The binder covered a largely hydrophobic surface on a Burkholderiaceae glutathione S-transferase, formed by several helices, their adjoining loops and the glycine-rich C-terminal tail. All structures and binding changes described here were computed, not measured.

Target sequence: MKLVGPWLSGYTRRVGVTLNLLNIPFEHLPYHAYRQPERVAAFSPMKRVPALQLDDGQVLIDSGAIVDYLDSLVPAEQRLMPAGGPERVRAMQLVSYAAACYDKLARYCDELMLRPESHRLPHLQAGYLEQMQAGFGILNDAHAEPWLLGARISQADIMTVIAFQSAAVVMPHAITGDAFPRLARLAQHAMQSTAFSSTVPDLSDLQASGLVGTNGGA

Starting nanobody sequence: QVQLVESGGGLVQAGGSLRLSCAASGSTVSDYTMGWYRQAPGKQRELVAVILAGVLTRYADSVEGRSTISSDNAKNTVYLQLSSLKPEDTAVYYCNAFGPILWGGGERDSYWGQGTQVTVSS

Folding the sequences together gives this model.
Amino acid sequence: MKLVGPWLSGYTRRVGVTLNLLNIPFEHLPYHAYRQPERVAAFSPMKRVPALQLDDGQVLIDSGAIVDYLDSLVPAEQRLMPAGGPERVRAMQLVSYAAACYDKLARYCDELMLRPESHRLPHLQAGYLEQMQAGFGILNDAHAEPWLLGARISQADIMTVIAFQSAAVVMPHAITGDAFPRLARLAQHAMQSTAFSSTVPDLSDLQASGLVGTNGGA
Amino acid sequence: QVQLVESGGGLVQAGGSLRLSCAASGSTVSDYTMGWYRQAPGKQRELVAVILAGVLTRYADSVEGRSTISSDNAKNTVYLQLSSLKPEDTAVYYCNAFGPILWGGGERDSYWGQGTQVTVSS
Repeated sequence: MKLVGPWLSGYTRRVGVTLNLLNIPFEHLPYHAYRQPERVAAFSPMKRVPALQLDDGQVLIDSGAIVDYLDSLVPAEQRLMPAGGPERVRAMQLVSYAAACYDKLARYCDELMLRPESHRLPHLQAGYLEQMQAGFGILNDAHAEPWLLGARISQADIMTVIAFQSAAVVMPHAITGDAFPRLARLAQHAMQSTAFSSTVPDLSDLQASGLVGTNGGA
Repeated sequence: QVQLVESGGGLVQAGGSLRLSCAASGSTVSDYTMGWYRQAPGKQRELVAVILAGVLTRYADSVEGRSTISSDNAKNTVYLQLSSLKPEDTAVYYCNAFGPILWGGGERDSYWGQGTQVTVSS
């Protein structure tokens, strides 16, 4: 299988962590939708990441559909979503809150990347932050140790850790371990696994996005 | 205006360890991407490690597995723990603050300390 998209994409990282946890081998193709649109278009005409190319050449898109498919490849006891009933509904709702937080973060980042500073609307950016704080508050209060649903890791944990870490990087004053201590513990627990730690964005991606400076030259 | 002061460098034998410190003033380290860079004689300055908002760390390949970057927001200080030191690690080590990370955007500035010398003897 070939996973298309950079680790800087939270939804690509979701698929990467899922592949790692399910022990499914893959080749990582770290093409950016914005910087390398033609390379992404070779796999996904909509120029969206993540894209997962199967061994038969079929390409799956949307991280939600991809991770649902990946669960179908393993025995039920290894799956990252509950099979049904109230437990599945709860897992789906926690995934939805985490994905909604990441979507608001993505809109905030688009303002920073694509809009001149003089044309940004501070009250809209504040509204995005308020919605993220509400969603992370719900997720923080929902926890059961060591994972959100209890003893077993699920897609709710994967999406929550990725959304929280990404938001903390972009909004370090507002999205903090002190404000969301249970999410901080969840992320620390998740990062003990190479399933998560191996999907941290590359230095070149962080530099190209303006999150890390260039060397400056001496 | 951010001011950065490195300390903890010195002479160490190969296989040894050092902890470098970067004390910041004039702003809060959590507002910035904090980093350690190094420059060996005759070479360009290179990235060693970064910590973004105290929560996400990334390392250069040359030091991965042998280094840890961390922050202490209460002391407004960033640390670089180096272990299993090699003669190739001999360099001046610089602390860097890149940012700030702004909610409304804006230009980002880079602030550098004076550097601290690390010398690894064989």

Residues are numbered sequentially along each chain, not by an antibody scheme. At the start, the binder's CDR1 touched target H173, L211 and V212, while CDR2 lay across target A168, V169 and the stretch from V200 to L206. CDR3 reached both the patch around target V170 and the tail from G210 to G213. Each trial modified the working design, meaning the best one so far.

## Trial 1: L52->Y

The bottom line on L52->Y was poorer predicted binding. In CDR2, leucine had nestled among target V169, L206 and L211, whereas the tyrosine variant could not be placed reliably. Its larger, more polar ring may not have fitted that hydrophobic recess. Leucine stayed.

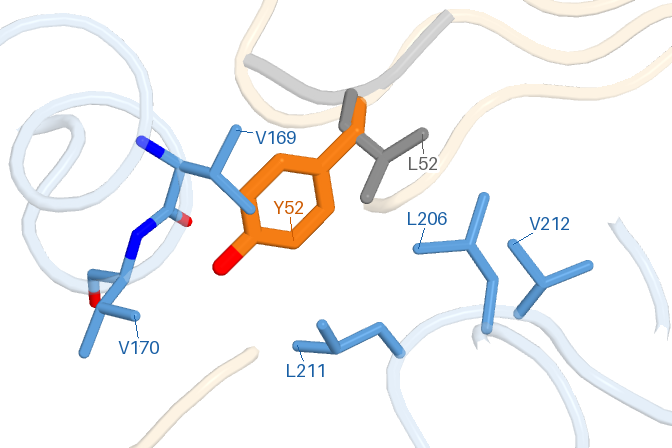
L52->Y laid onto the earlier pose, with the old side chain gray, the new one orange and target residues, including V169, L206 and L211, blue. Throughout, dashed lines are the polar contacts of just the one model drawn; a bond that most other predictions lack is treated as absent in the text.

## Trial 2: R58->K

The R58->K variant was predicted to bind more strongly than the working design, and replaced it. This CDR2 arginine had formed a salt bridge with target D202, hydrogen-bonded to the P201 backbone and touched L203 and L206. Lysine instead rested against target V200, and binder L52 lost target L206. These contacts did not explain the gain.

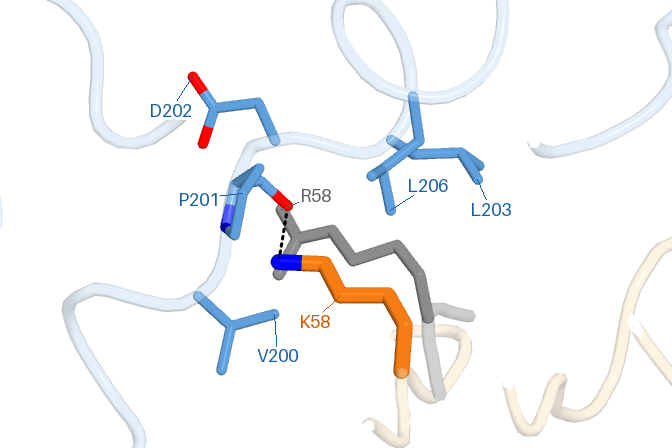
R58->K beside target V200, P201, D202, L203 and L206.

## Trial 3: V55->L

With V55->L, computed affinity held about level. This CDR2 side chain exchanged target A168 for F164, while binder A53 picked up target A168 and V169. One hydrophobic contact apparently compensated for another, and valine was retained.

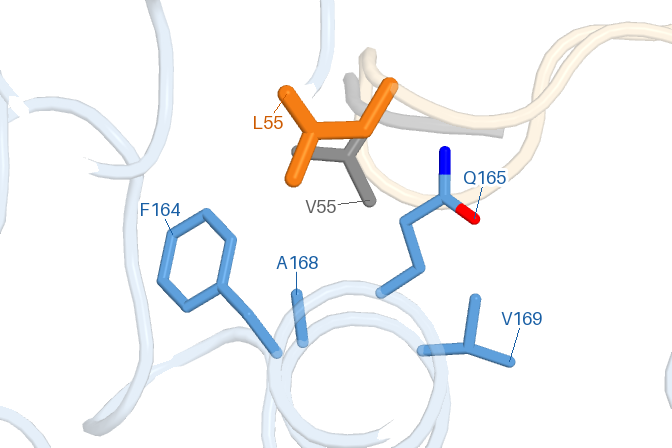
V55->L near target F164, Q165, A168 and V169.

## Trial 4: P100->A

Swapped into the working design, P100->A boosted predicted binding and was kept. The CDR3 proline had no consistent partner, but alanine met target L211. Binder T33 and L52 gained target V212, and the binder's V55 backbone bonded to target Q165, although binder W103 and R108 lost contacts. Removing proline's constraint may have let the loop settle differently against the tail.

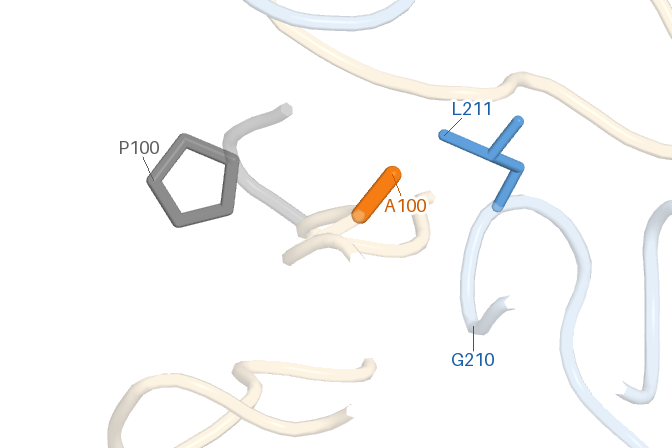
P100->A near target G210 and L211, with the old binder laid onto the new pose.

## Trial 5: K58->T

In the modelled complex, the K58->T variant bound far less favorably, so lysine remained. In the working design, lysine now bonded to the target's P201 backbone and lay against D202 and L203. Threonine kept all but D202, and hydrogen bonds to target H173 and Q165 disappeared elsewhere. A long, positive side chain probably suited the acidic D202 better than a short, neutral one.

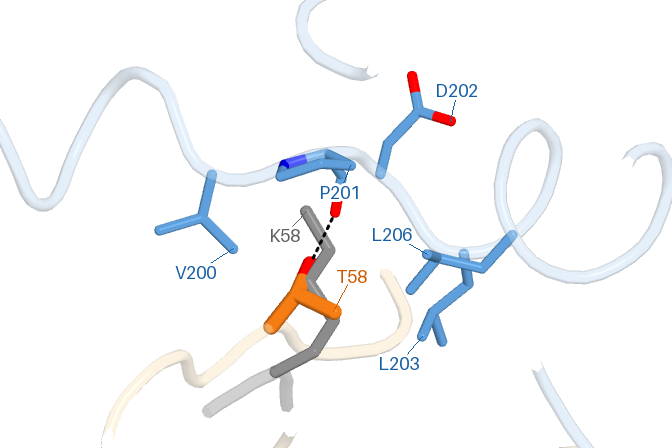
K58->T beside target P201, D202 and L203.

## Trial 6: F98->V + I101->M

For F98->V + I101->M, both in CDR3, the prediction was unfavorable. Valine held target L211 and V212 but lacked phenylalanine's reach to G213. Methionine traded a backbone bond with target G210 for bonds with Y108 and V170, and touched M113 and L211. The whole pose shifted, so neither substitution could be blamed alone, and both were dropped.

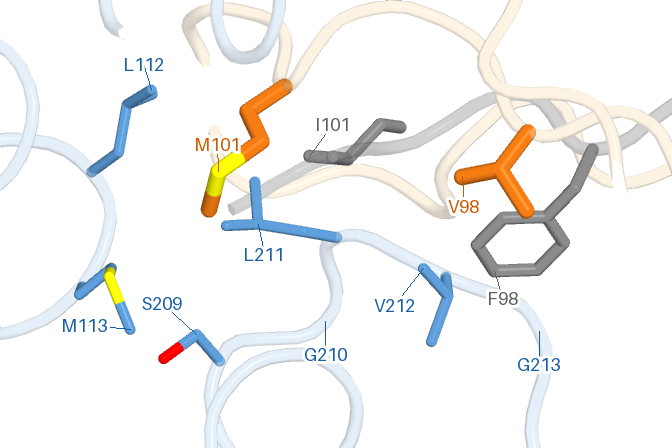
F98->V + I101->M with target L112, M113 and the tail from S209 to G213.

## Trial 7: L56->I + G105->A

L56->I + G105->A came out with poorer predicted binding and was set aside. In CDR2, isoleucine kept target V200 but lost V169. In CDR3, alanine only grazed target E117 and R120, where glycine had made no lasting contact. Hydrogen bonds to target H173 and Q165 were also lost. Either altered branching at binder position 56 or a stiffer CDR3 could have been responsible.

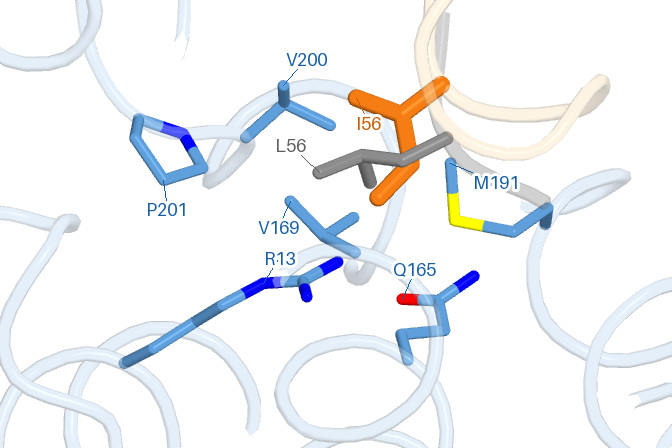
L56->I among target Q165, V169, M191 and V200.

## Trial 8: S30->K + D31->N

The S30->K + D31->N variant had weaker computed binding than the working design and was not kept. In CDR1, serine had skimmed target P172, and lysine added only a glancing contact with D178. Asparagine gave up aspartate's hydrogen bond and packing with target H173. Losing that histidine was a plausible cause, though the pair was never separated.

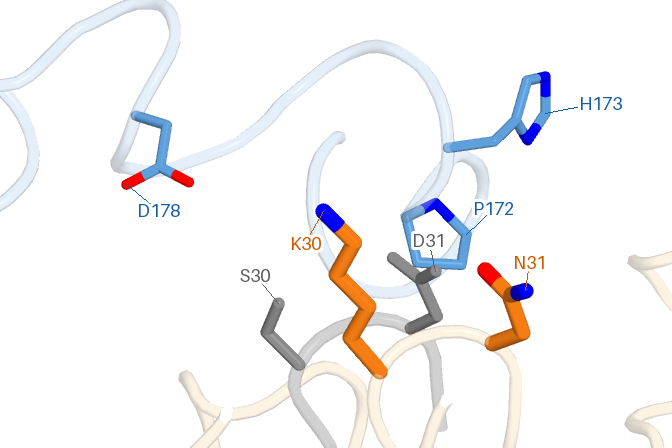
S30->K + D31->N near target P172, H173 and D178.

## Trial 9: D31->T + G54->S

As a result of D31->T + G54->S, predicted affinity increased, and both were carried forward. Threonine stayed against target H173 without the hydrogen bond, suggesting that the bond was dispensable. Neither glycine nor serine at CDR2 position 54 engaged the target consistently. Binder L52 regained target L206 and binder W112 reached target G217, so the benefit may have been indirect.

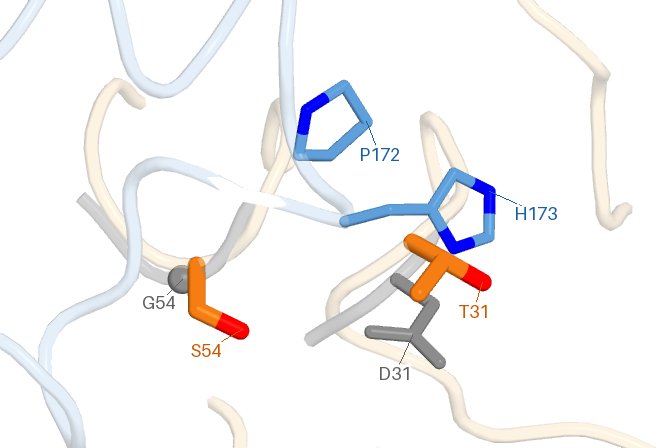
D31->T + G54->S with target P172 and H173.

## Trial 10: L102->R

Introduced into CDR3, L102->R impaired modelled binding and was discarded. Leucine had lain against target V170 and L211, while arginine merely brushed target L112. Binder K58 and I101 also lost their bonds to the target backbone. A charged group was probably a poor match for leucine's nonpolar surroundings.

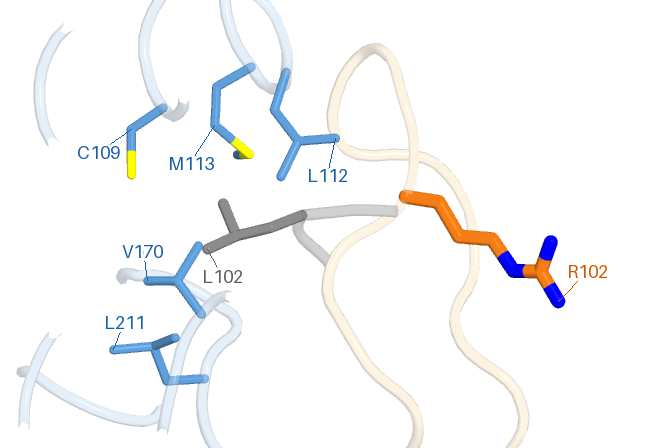
L102->R among target L112, M113, V170 and L211.

## Trial 11: T31->Q

In the computed complex, the T31->Q variant bound about as favorably as the working design, so threonine stayed. Glutamine preserved the contact with target H173 and added a hydrogen bond to it. That bond may have been offset by the cost of desolvating and ordering a longer side chain.

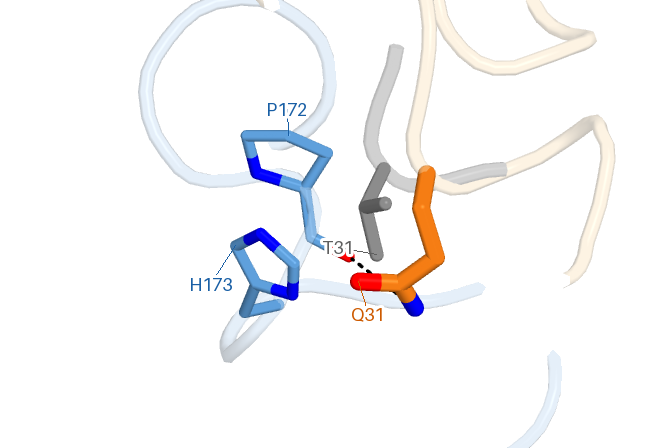
T31->Q beside target P172 and H173.

## Trial 12: F98->D

F98->D was predicted to be strongly unfavorable and was rejected. Phenylalanine had covered target L211, V212 and G213, but with aspartate no dependable arrangement of the complex emerged. The likely problem was a negative charge facing a hydrophobic stretch with nothing to balance it.

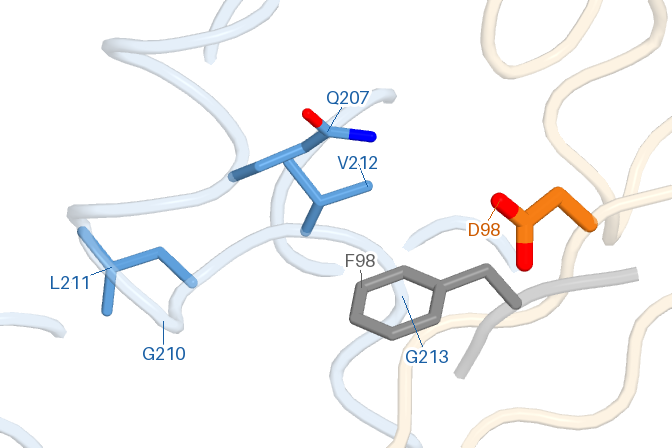
F98->D by target L211, V212 and G213.

## Trial 13: F98->L + L102->P

The net result of F98->L + L102->P was improved predicted binding, and the pair entered the working design. Leucine kept only target V212 from phenylalanine's contacts. Binder position 102 left target V170 and L211, and its backbone now bonded to target R120. Binder A100 gained target P172, and framework Q44 and R45 engaged target G216, although bonds from binder K58 and I101 were lost. Proline may have favored a different CDR3 shape, but neither substitution was tested alone.

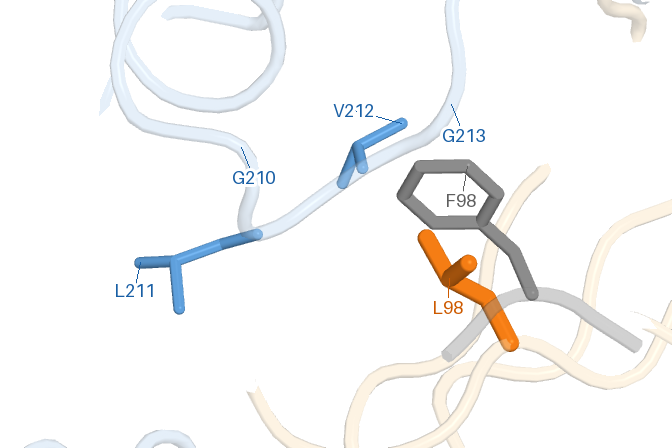
F98->L by target G210, L211, V212 and G213.

## Trial 14: I101->Y

The I101->Y variant was expected to bind more weakly than the working design, so isoleucine remained. Tyrosine retained the contact with target L112, added G210 and bonded to the S209 backbone. However, binder P102 lost its bond to target R120, and binder W103 lost target L124. The bulky ring seemed to gain contacts at its neighbors' expense.

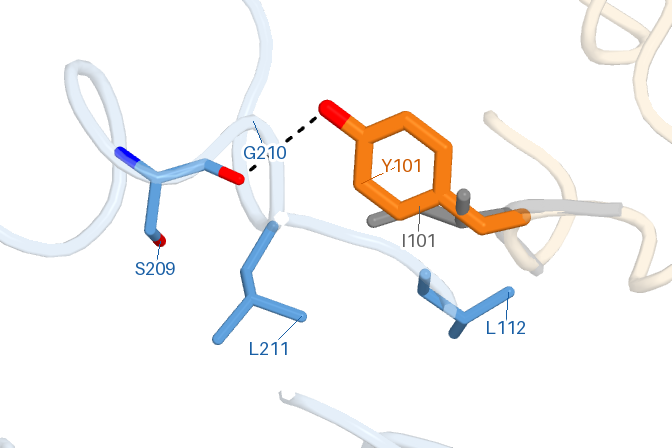
I101->Y near target L112, S209 and G210.

## Trial 15: T31->R + L56->E

After T31->R + L56->E, computed affinity fell sharply, and neither was kept. Binder position 31 moved from target H173 to T176. Glutamate still touched target V200, added Q165 and formed a salt bridge with target R13. Meanwhile, binder T33 lost its bond to target L211, and binder L52 lost target V212. The salt bridge may have been outweighed by leaving H173, placing charge beside V200 or loosening the hold on the tail.

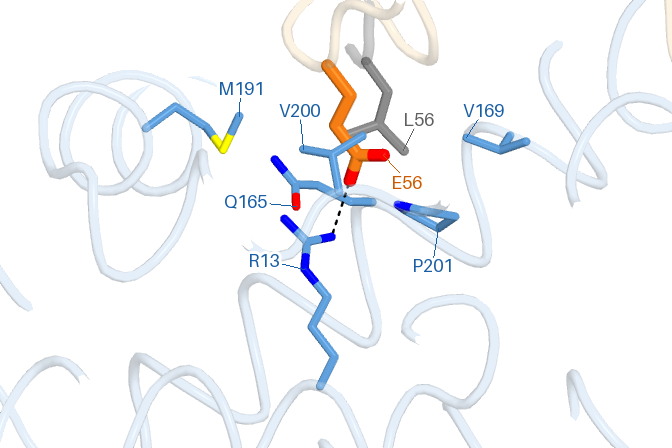
L56->E among target R13, Q165, V169 and V200.

## Trial 16: L98->N + W103->L

Placed in the working design, L98->N + W103->L severely impaired predicted binding and was discarded. Asparagine only skimmed target V212 and G213, where leucine had sat against V212. Tryptophan had spanned target Y108, E111, R120, L121, L124, Q125 and Y128, with hydrogen bonds to R120 and the L121 backbone. Its smaller replacement reached just target Y108, Q125 and A126 and made neither bond. Both substitutions plausibly cost hydrophobic packing, in unknown proportion.

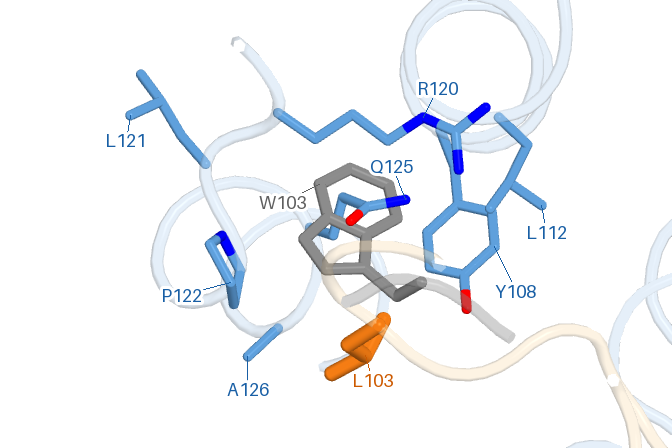
W103->L among target Y108, R120, L121 and Q125.

## The overall best design

The best design was the one from trial 13: QVQLVESGGGLVQAGGSLRLSCAASGSTVSTYTMGWYRQAPGKQRELVAVILASVLTKYADSVEGRSTISSDNAKNTVYLQLSSLKPEDTAVYYCNALGAIPWGGGERDSYWGQGTQVTVSS

It carried D31->T + G54->S + R58->K + F98->L + P100->A + L102->P and was predicted to bind far better than the starting nanobody, with a confidently modelled interface.

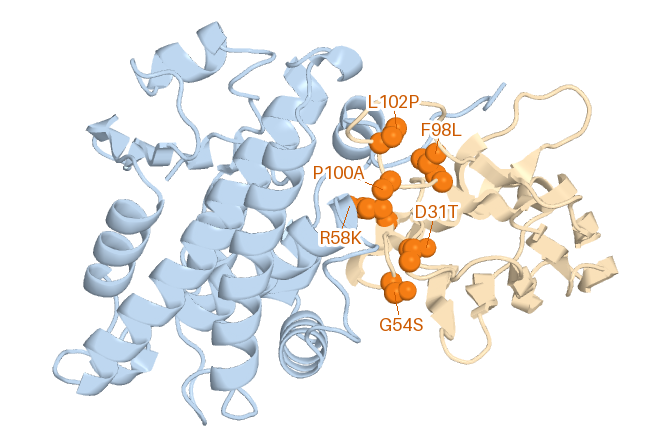
The whole final complex, with the target pale blue, the binder pale orange and side chains that differ from the start as orange spheres.

## What this target wants from a binder

The predictions favored a nonpolar hold on the target's tail, with binder T33, V50, L52 and L98 gathered around target V212. Position 98 did best as leucine or phenylalanine, and aspartate there was very costly. In CDR2, leucine was preferred at 52 and 56, facing target V169 and V200 respectively. At 58, beside target D202, lysine outperformed arginine and, by a wide margin, threonine.

In CDR3, the favored combination was a small alanine at 100, isoleucine at 101, proline at 102 (tested only with L98) and a broad tryptophan at 103, lying among target Y108, L124 and Y128. Binder position 31 did about equally well with threonine or glutamine against target H173.

The predictions argued against tyrosine at binder positions 52 and 101, against charge at 98 and 102, and, less certainly, against charge at 56. An added hydrogen bond or salt bridge did not reliably improve computed binding, particularly when other contacts were lost along with it.